# A nanobody against a PAS domain

We begin with a nanobody of 115 residues, modelled against a PAS domain S-box protein from Spirochaetota, or possibly just one domain of it.

The target: MDIQIYKNIFDKSPLGYALHKIIIDEKGIPIDYQFLDVNIAFERMTGLKISEIIGKTLKQVLPNIVNDSFDWIKAYGQIALNGTEMEFEQYSETLKKYYKIYVYSPEKYYFITTFIDITSLKQDKNNFKN

The starting nanobody: QVQLQESGGGLVQAGGSLRLSCAVSGITSFIFRYYWYRQAPGKQRELVAIILFNFFKPYADSAKGRFTISRDNTKNTVYLQMDNLKPEDTAVYYCNAEFVAHEYWGQGTQVTVSS

This is the structural model for those sequences.
């Protein structure tokens, strides 16, 4: 197998990739998470600039995200604490996009997301209901 | 300024082992992805191994089972353990890092495997 295929996942994949570390409080409850690594597709799908987000927390980058109906910090935090995985579709009010997301924890306190913007697919299906 | 410096190359007989090191300096933020490449005389540079933190360590087919990539985060050093070396492993070995929009390369270290 050509190892270059793995490098291309980071460099050329249409799927967004991000590696994060959860931030927990003194009671062990997830309260934030940090951006550690992303690929170029992440920038295209979220509109967030790689150079402005690495090393920062979610609340620093997207302070309004806590107002989303979906609790991103709790959902991803439980994955990172429990060593589990999840696949789901979710709208972000802050980013104004629907995403198809796969998330798993490679090591406690860390999680990796891969995702694709499915907004156009969701809008096409919903246009005939109105 | 980020700088990568390889060491540990040299002349070794077939079947022998070498451990390459890549010392990383000038870091302002932690680097999560490192690569080892090699380039034999007259050939294109080829990717040998990848390390994403300590979670994911894929290898080229020619290296699989013989080479091991690792890192020591406290020393900011990346390693390539090369066992059961063959004459076709003769090459200049480079470490490489991608961080944000920047790509950093070392100067390379020569590995020569004699039969």

Every structure and binding outcome here comes from computation, not experiment. Residues are numbered sequentially along each chain, without an antibody numbering scheme.

The nanobody lays framework and CDR2 side chains along the target helix carrying I3, Y6 and K7. Its CDR1 reaches the target's F10 and the strand residues L19, L36 and D37, while CDR2 extends to target P106, E107 and Y110. CDR3 meets target I50 and S51 and pairs a charge with K7. Each candidate is compared with the baseline, the best design so far, and all edits are to the nanobody.

## The helix and the neighboring strands

Our first candidate, Y59F, ranks lower than the start. Y59, in CDR2, only grazes the target's I3, and the edit removes just its hydroxyl. Yet the model can no longer place the nanobody reliably, which so light a contact does not explain.

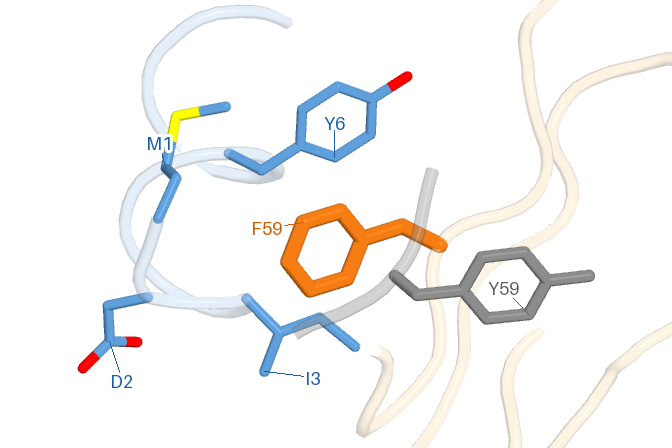
Y59F near target I3 and Y6, with the old side chain gray, the new one orange and target residues blue. Each close-up shows one of several predicted models, with close polar atoms joined by dashes; the text goes by what most predictions agree on, which may be fewer bonds.

R33Y is also predicted to be harmful. In CDR1, R33 lies against the target's F10 and forms a salt bridge with its D37. The variant has no dependable pose, plausibly because tyrosine offers a ring to the phenylalanine but no charge to the aspartate.

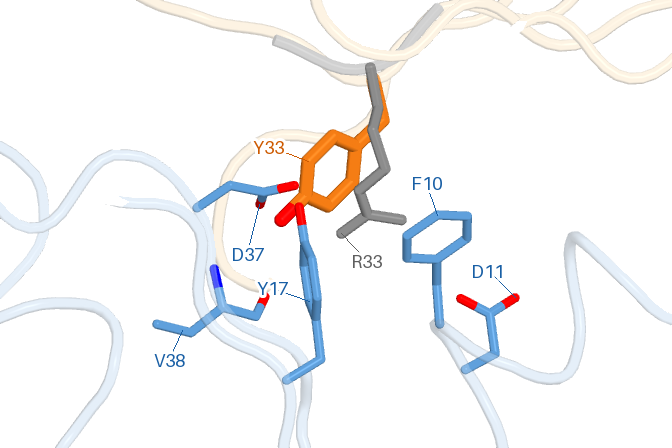
R33Y, laid onto the baseline pose, with target F10, D11 and D37.

With F32V+F53H, predicted affinity increases. At CDR1 position 32, phenylalanine touches target L19 and L36, whereas the smaller valine touches L36 and D37. In CDR2, histidine keeps the contact with target Y110 and adds a hydrogen bond that phenylalanine cannot make. That bond is an appealing explanation, but the edits arrive together and we cannot divide the credit. This pair enters the baseline.

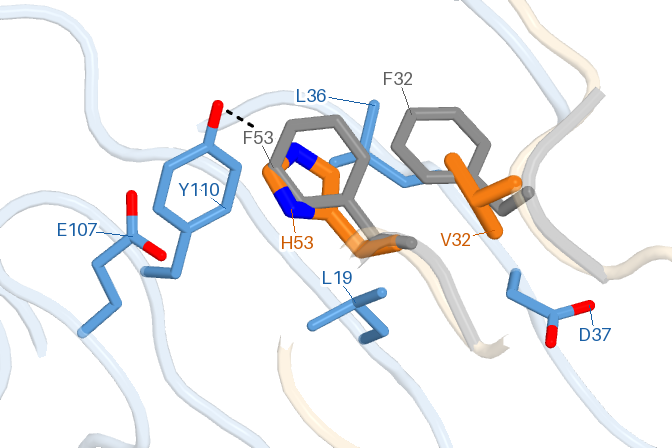
F32V+F53H among target L19, L36, D37 and Y110.

Y35L+H53F+Y59W+V100Q ranks far lower. It takes an aromatic ring away from the target's K7, gives up the hydrogen bond to Y110, enlarges the residue near I3 and puts a polar amide where valine meets S51. The resulting complex is too uncertain to show which change matters.

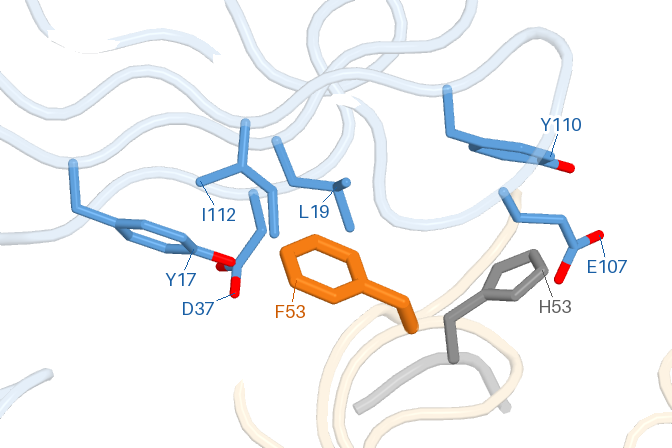
H53F, laid onto the baseline pose, with target L19, E107 and Y110.

## The CDR2 tip and its surroundings

F55Y is computed to be strongly unfavorable. The nanobody's F55 nestles among target L19, P106, E107 and Y110, and with one added hydroxyl no reliable pose emerges. We can infer that this largely nonpolar niche lacks either the room or a suitable partner for that group.

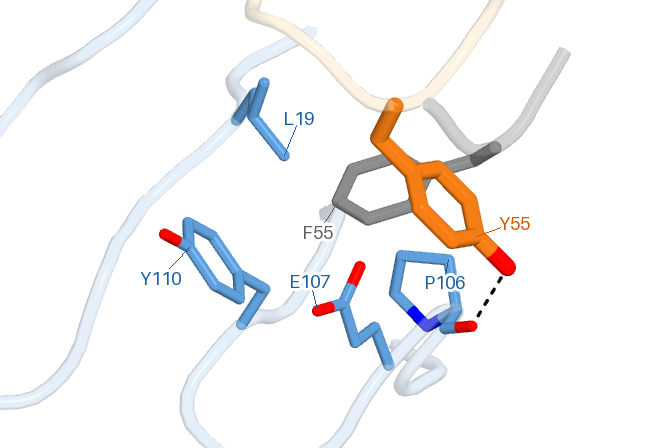
F55Y beside target L19, P106, E107 and Y110.

Predicted affinity decreases sharply for F30S+F55G+P58S+V100A. All four edits strip away nonpolar surface: the nanobody's F30 rests on target G55, its P58 on Y6 and its V100 on S51, while glycine leaves nothing to fill the niche by Y110. The binding arrangement becomes uncertain, and no single edit can take the blame.

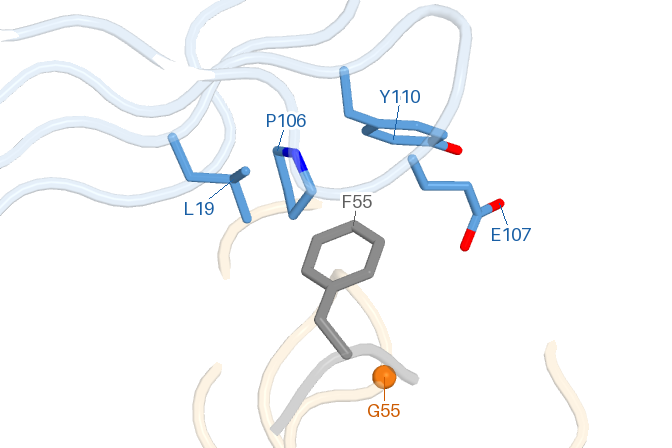
F55G, laid onto the baseline pose, with target L19, P106, E107 and Y110.

R33H+Y35L+F56W+P58V likewise ranks far below the baseline, and the model cannot settle on a complex. Histidine is shorter than arginine and mostly neutral, so it probably cannot keep the salt bridge to target D37. But the candidate also replaces the ring against target K7 and alters two residues that lean on Y6.

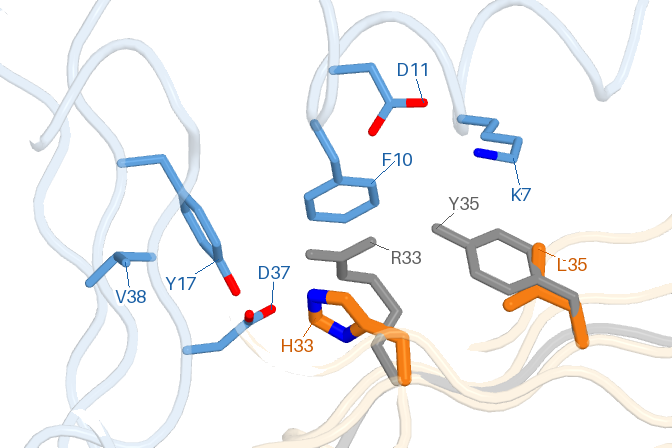
R33H+Y35L, laid onto the baseline pose, with target K7, F10 and D37.

F55V is predicted to be very harmful, again leaving the placement in doubt. Valine is nonpolar, but probably too short to span from target L19 to P106 and Y110. Together with the tyrosine result, this suggests that the niche selects for phenylalanine's particular size and shape.

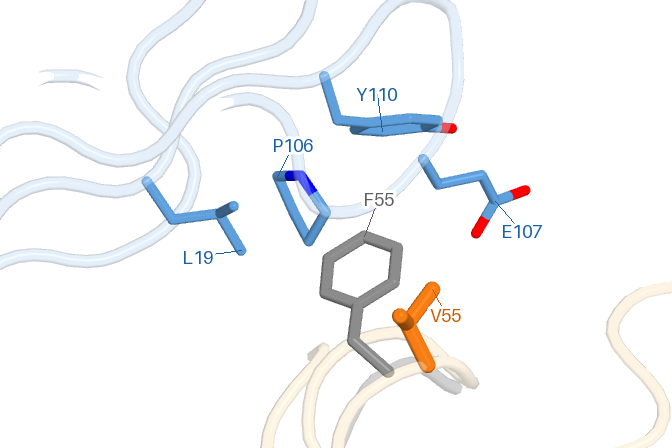
F55V beside target L19, P106, E107 and Y110.

## CDR1 and CDR2 around target Y6 and F10

F30H+R33N+Y59F+F99Y ranks far lower, with no trustworthy pose. The rings touching target G55 and I54 become more polar, the residue near I3 loses its hydroxyl, and asparagine removes the charge facing D37. The lost salt bridge is a reasonable suspect, though this candidate does not isolate it.

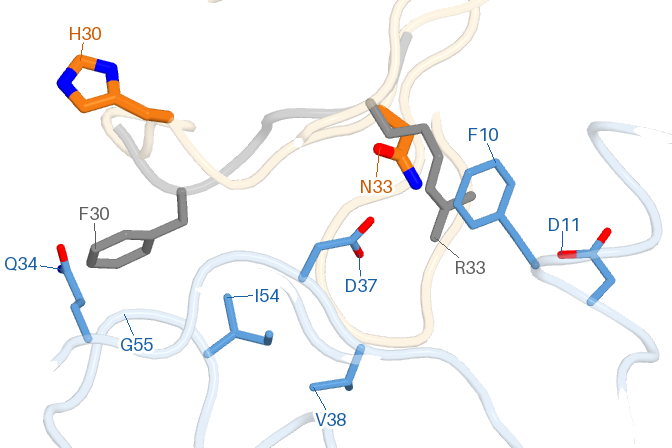
R33N+F30H, laid onto the baseline pose, with target F10, D37, I54 and G55.

For H53A+P58R, the computed outcome is strongly unfavorable. Alanine gives up both the packing and the hydrogen bond with target Y110, and only brushes L19. Arginine at 58 touches target I3 as well as Y6. Elsewhere, the nanobody's R33 gains a salt bridge to target D11, its F56 reaches F10 and its D61 reaches M1. The loss at Y110 may outweigh these additions, but neither edit is tested alone.

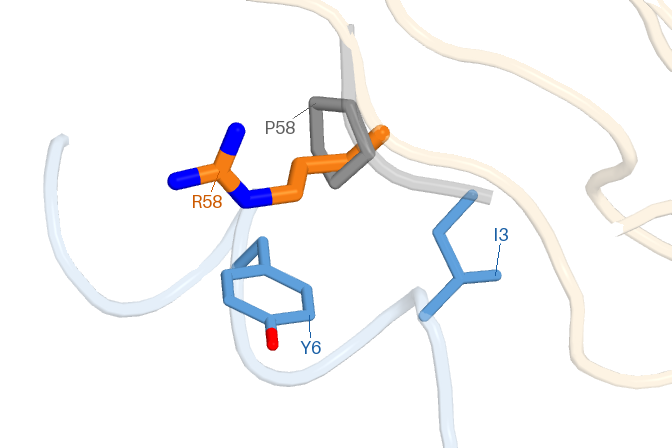
P58R against target I3 and Y6.

R33F brings a large decrease in predicted affinity and an unresolved pose. Phenylalanine could in principle stack with the target's F10, but it offers nothing to D37. Both aromatic replacements now rank lower as single edits, suggesting that the site wants arginine's charge and reach.

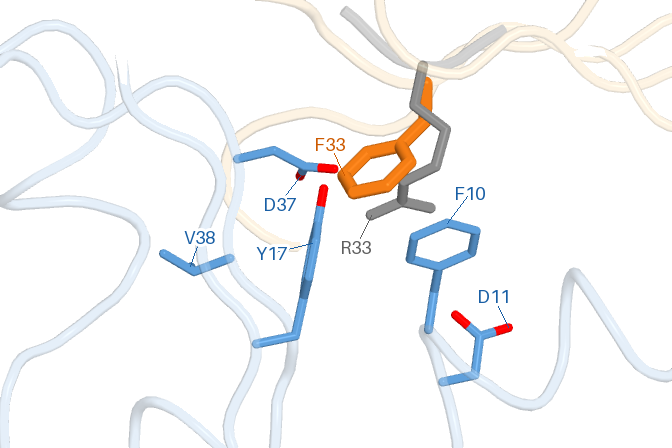
R33F, laid onto the baseline pose, with target F10, D11 and D37.

F30Y+L52I+P58L+Y59G ranks below the baseline. Tyrosine at 30 adds target I54 to the G55 contact, leucine at 58 adds I3 to Y6, and glycine at 59 stays marginal. The nanobody's R33 and L47 also gain contacts, including the salt bridge to target D11. However, isoleucine at 52 keeps target F10 but loses L19, and the nanobody's F56 comes away from Y6. Looser packing in CDR2 may be the cost.

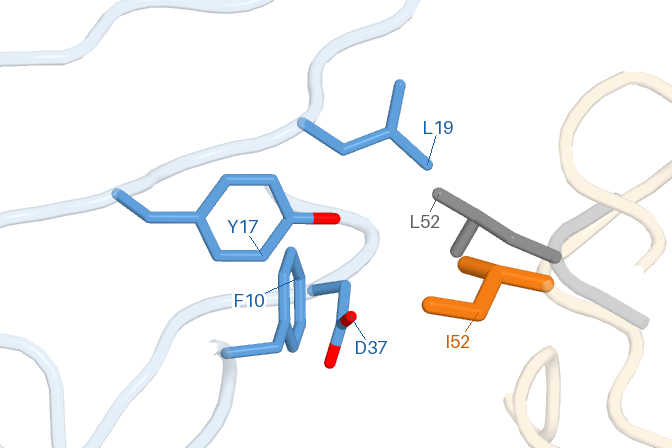
L52I with target F10, Y17, L19 and D37.

F30Y+I50T+L52F+Y59Q is predicted to be very harmful. The nanobody's I50 lies across target I3, Y6 and K7, where threonine would offer less nonpolar surface. Phenylalanine adds bulk against target F10 and L19, and the edits at 30 and 59 change the groups near G55 and I3. With no credible pose, these effects cannot be separated.

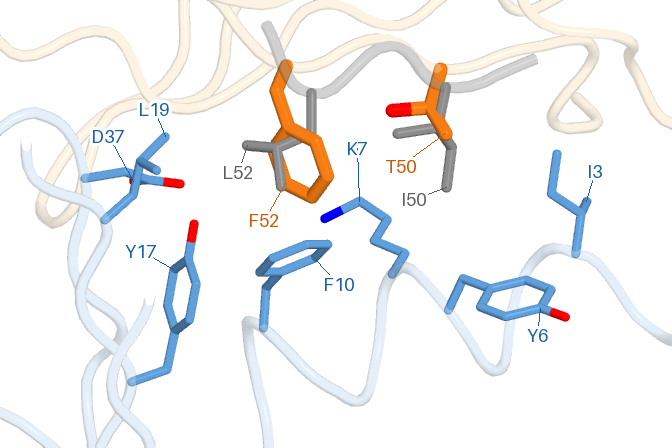
L52F+I50T, laid onto the baseline pose, with target I3, Y6, K7, F10 and L19.

## CDR3 and the adjoining contacts

V100G ranks higher. Valine rests on the target's S51, whereas glycine only skims V38, I40, E43 and I50. The gains appear elsewhere: the nanobody's F99 meets target I50, its R33 hydrogen-bonds to the backbone of V38, and its P58 reaches I3, although its own I50 loses touch with K7. Removing a side chain may let CDR3 settle more comfortably. The baseline now carries F32V+F53H+V100G.

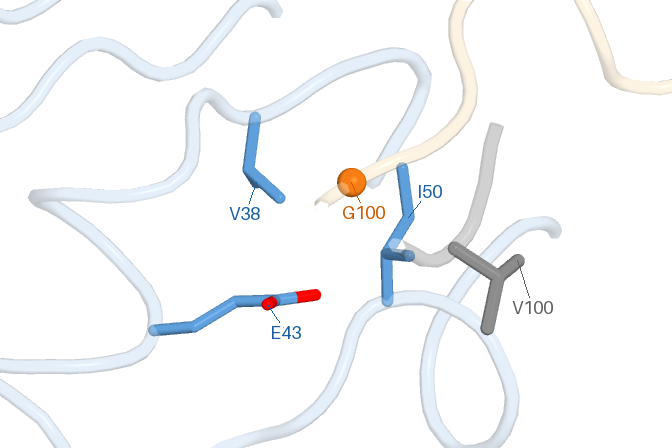
V100G near target V38, E43 and I50, with the previous binder laid onto the new pose.

With F30Y+L52Y+F56L+G100S, predicted affinity decreases steeply. Tyrosine at 52 looks productive, extending leucine's contact with target Y17 to F10 and L19 and hydrogen-bonding to Y17 and D37. Leucine at 56 keeps target Y6, serine at 100 makes only faint contacts, and the nanobody's V32, R33 and A101 each gain a partner. But position 30 loses its steady hold on target I54 and G55, the hydrogen bonds to V38 and Y110 disappear, and the nanobody's F99 leaves target I50. New contacts may be coming at the expense of better ones.

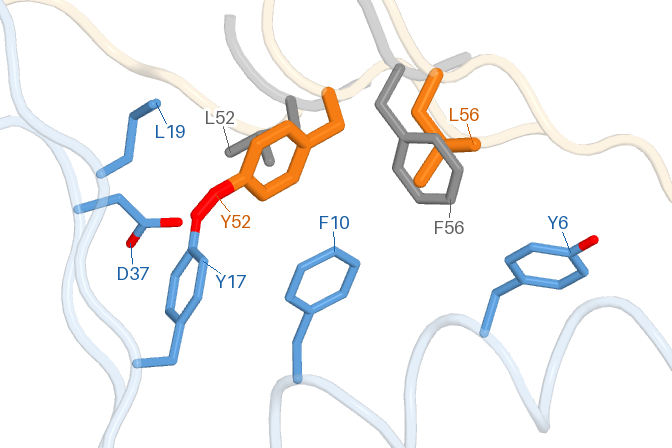
L52Y+F56L with target Y6, F10, Y17, L19 and D37.

F30P+P58R+Y59F+E98P is computed to be favorable and becomes the baseline. Proline at 30 gives up the ring's packing on target I54 and G55, but the nanobody's S29 now lies against I54 and hydrogen-bonds to its backbone. Arginine at 58 keeps target I3 and Y6, and position 59 still only grazes I3. Proline at 98 sacrifices a salt bridge to target K7 but removes a negative charge near D11, which now pairs with the nanobody's R33.

Relief of that repulsion could help, as could stiffer loops, but no edit is isolated. The D11 bridge also appears in lower-ranking candidates, so it is no guarantee. Y59F ranks lower alone on the starting design, and P58R does so alongside H53A, so either may depend on context or simply be carried by the other edits.

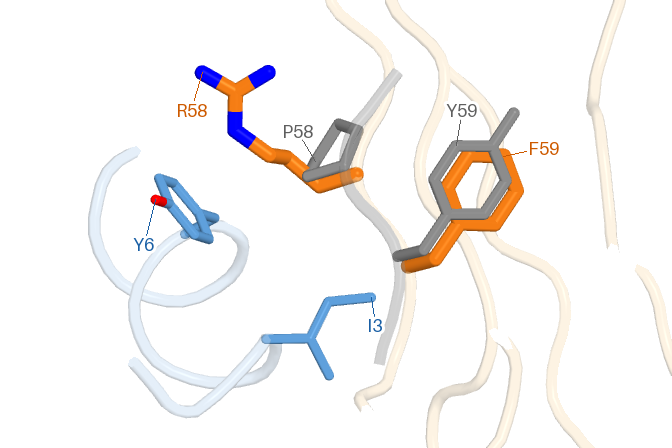
P58R+Y59F beside target I3 and Y6.

## The whole interface

The best design overall carries F30P+F32V+F53H+P58R+Y59F+E98P+V100G. It ranks far higher than the start, and its interface is predicted with confidence.

Its sequence: QVQLQESGGGLVQAGGSLRLSCAVSGITSPIVRYYWYRQAPGKQRELVAIILHNFFKRFADSAKGRFTISRDNTKNTVYLQMDNLKPEDTAVYYCNAPFGAHEYWGQGTQVTVSS

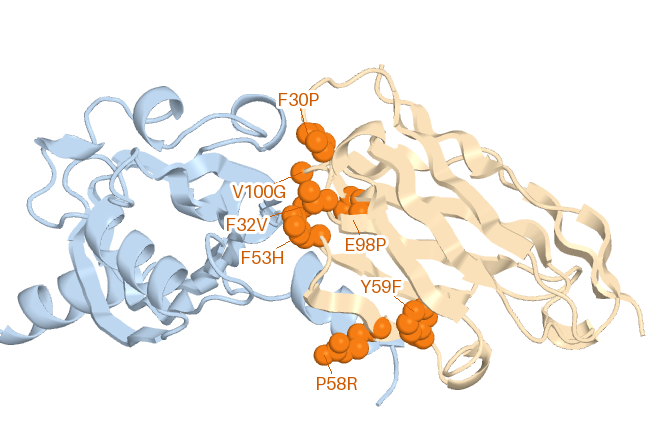
The final complex, with the target pale blue, the nanobody pale orange and side chains that differ from the start as orange spheres.

So what does this target want? The predictions most clearly favor two nanobody residues: R33, lying on target F10 and pairing with D37 and D11, and F55, filling the niche formed by L19, P106, E107 and Y110. They disfavor aromatics at 33, and either an added hydroxyl or a smaller side chain at 55. They also favor glycine over valine at 100, with the nanobody's F99 covering target I50, S51 and I54.

The remaining preferences rest on combined edits and modelled contacts. The predictions favor a hydrogen-bonding ring at 53 for target Y110, a compact valine at 32 by L36, and leucine at 52 against F10, Y17 and L19. The nanobody's Y35, Y37, L47, I50, F56 and R58 supply rings and aliphatic surface along the target's first helix, and are best kept. An acid facing target D11 may be worth avoiding, as is trading the hydrogen bonds to Y110 and the V38 backbone merely for more contacts.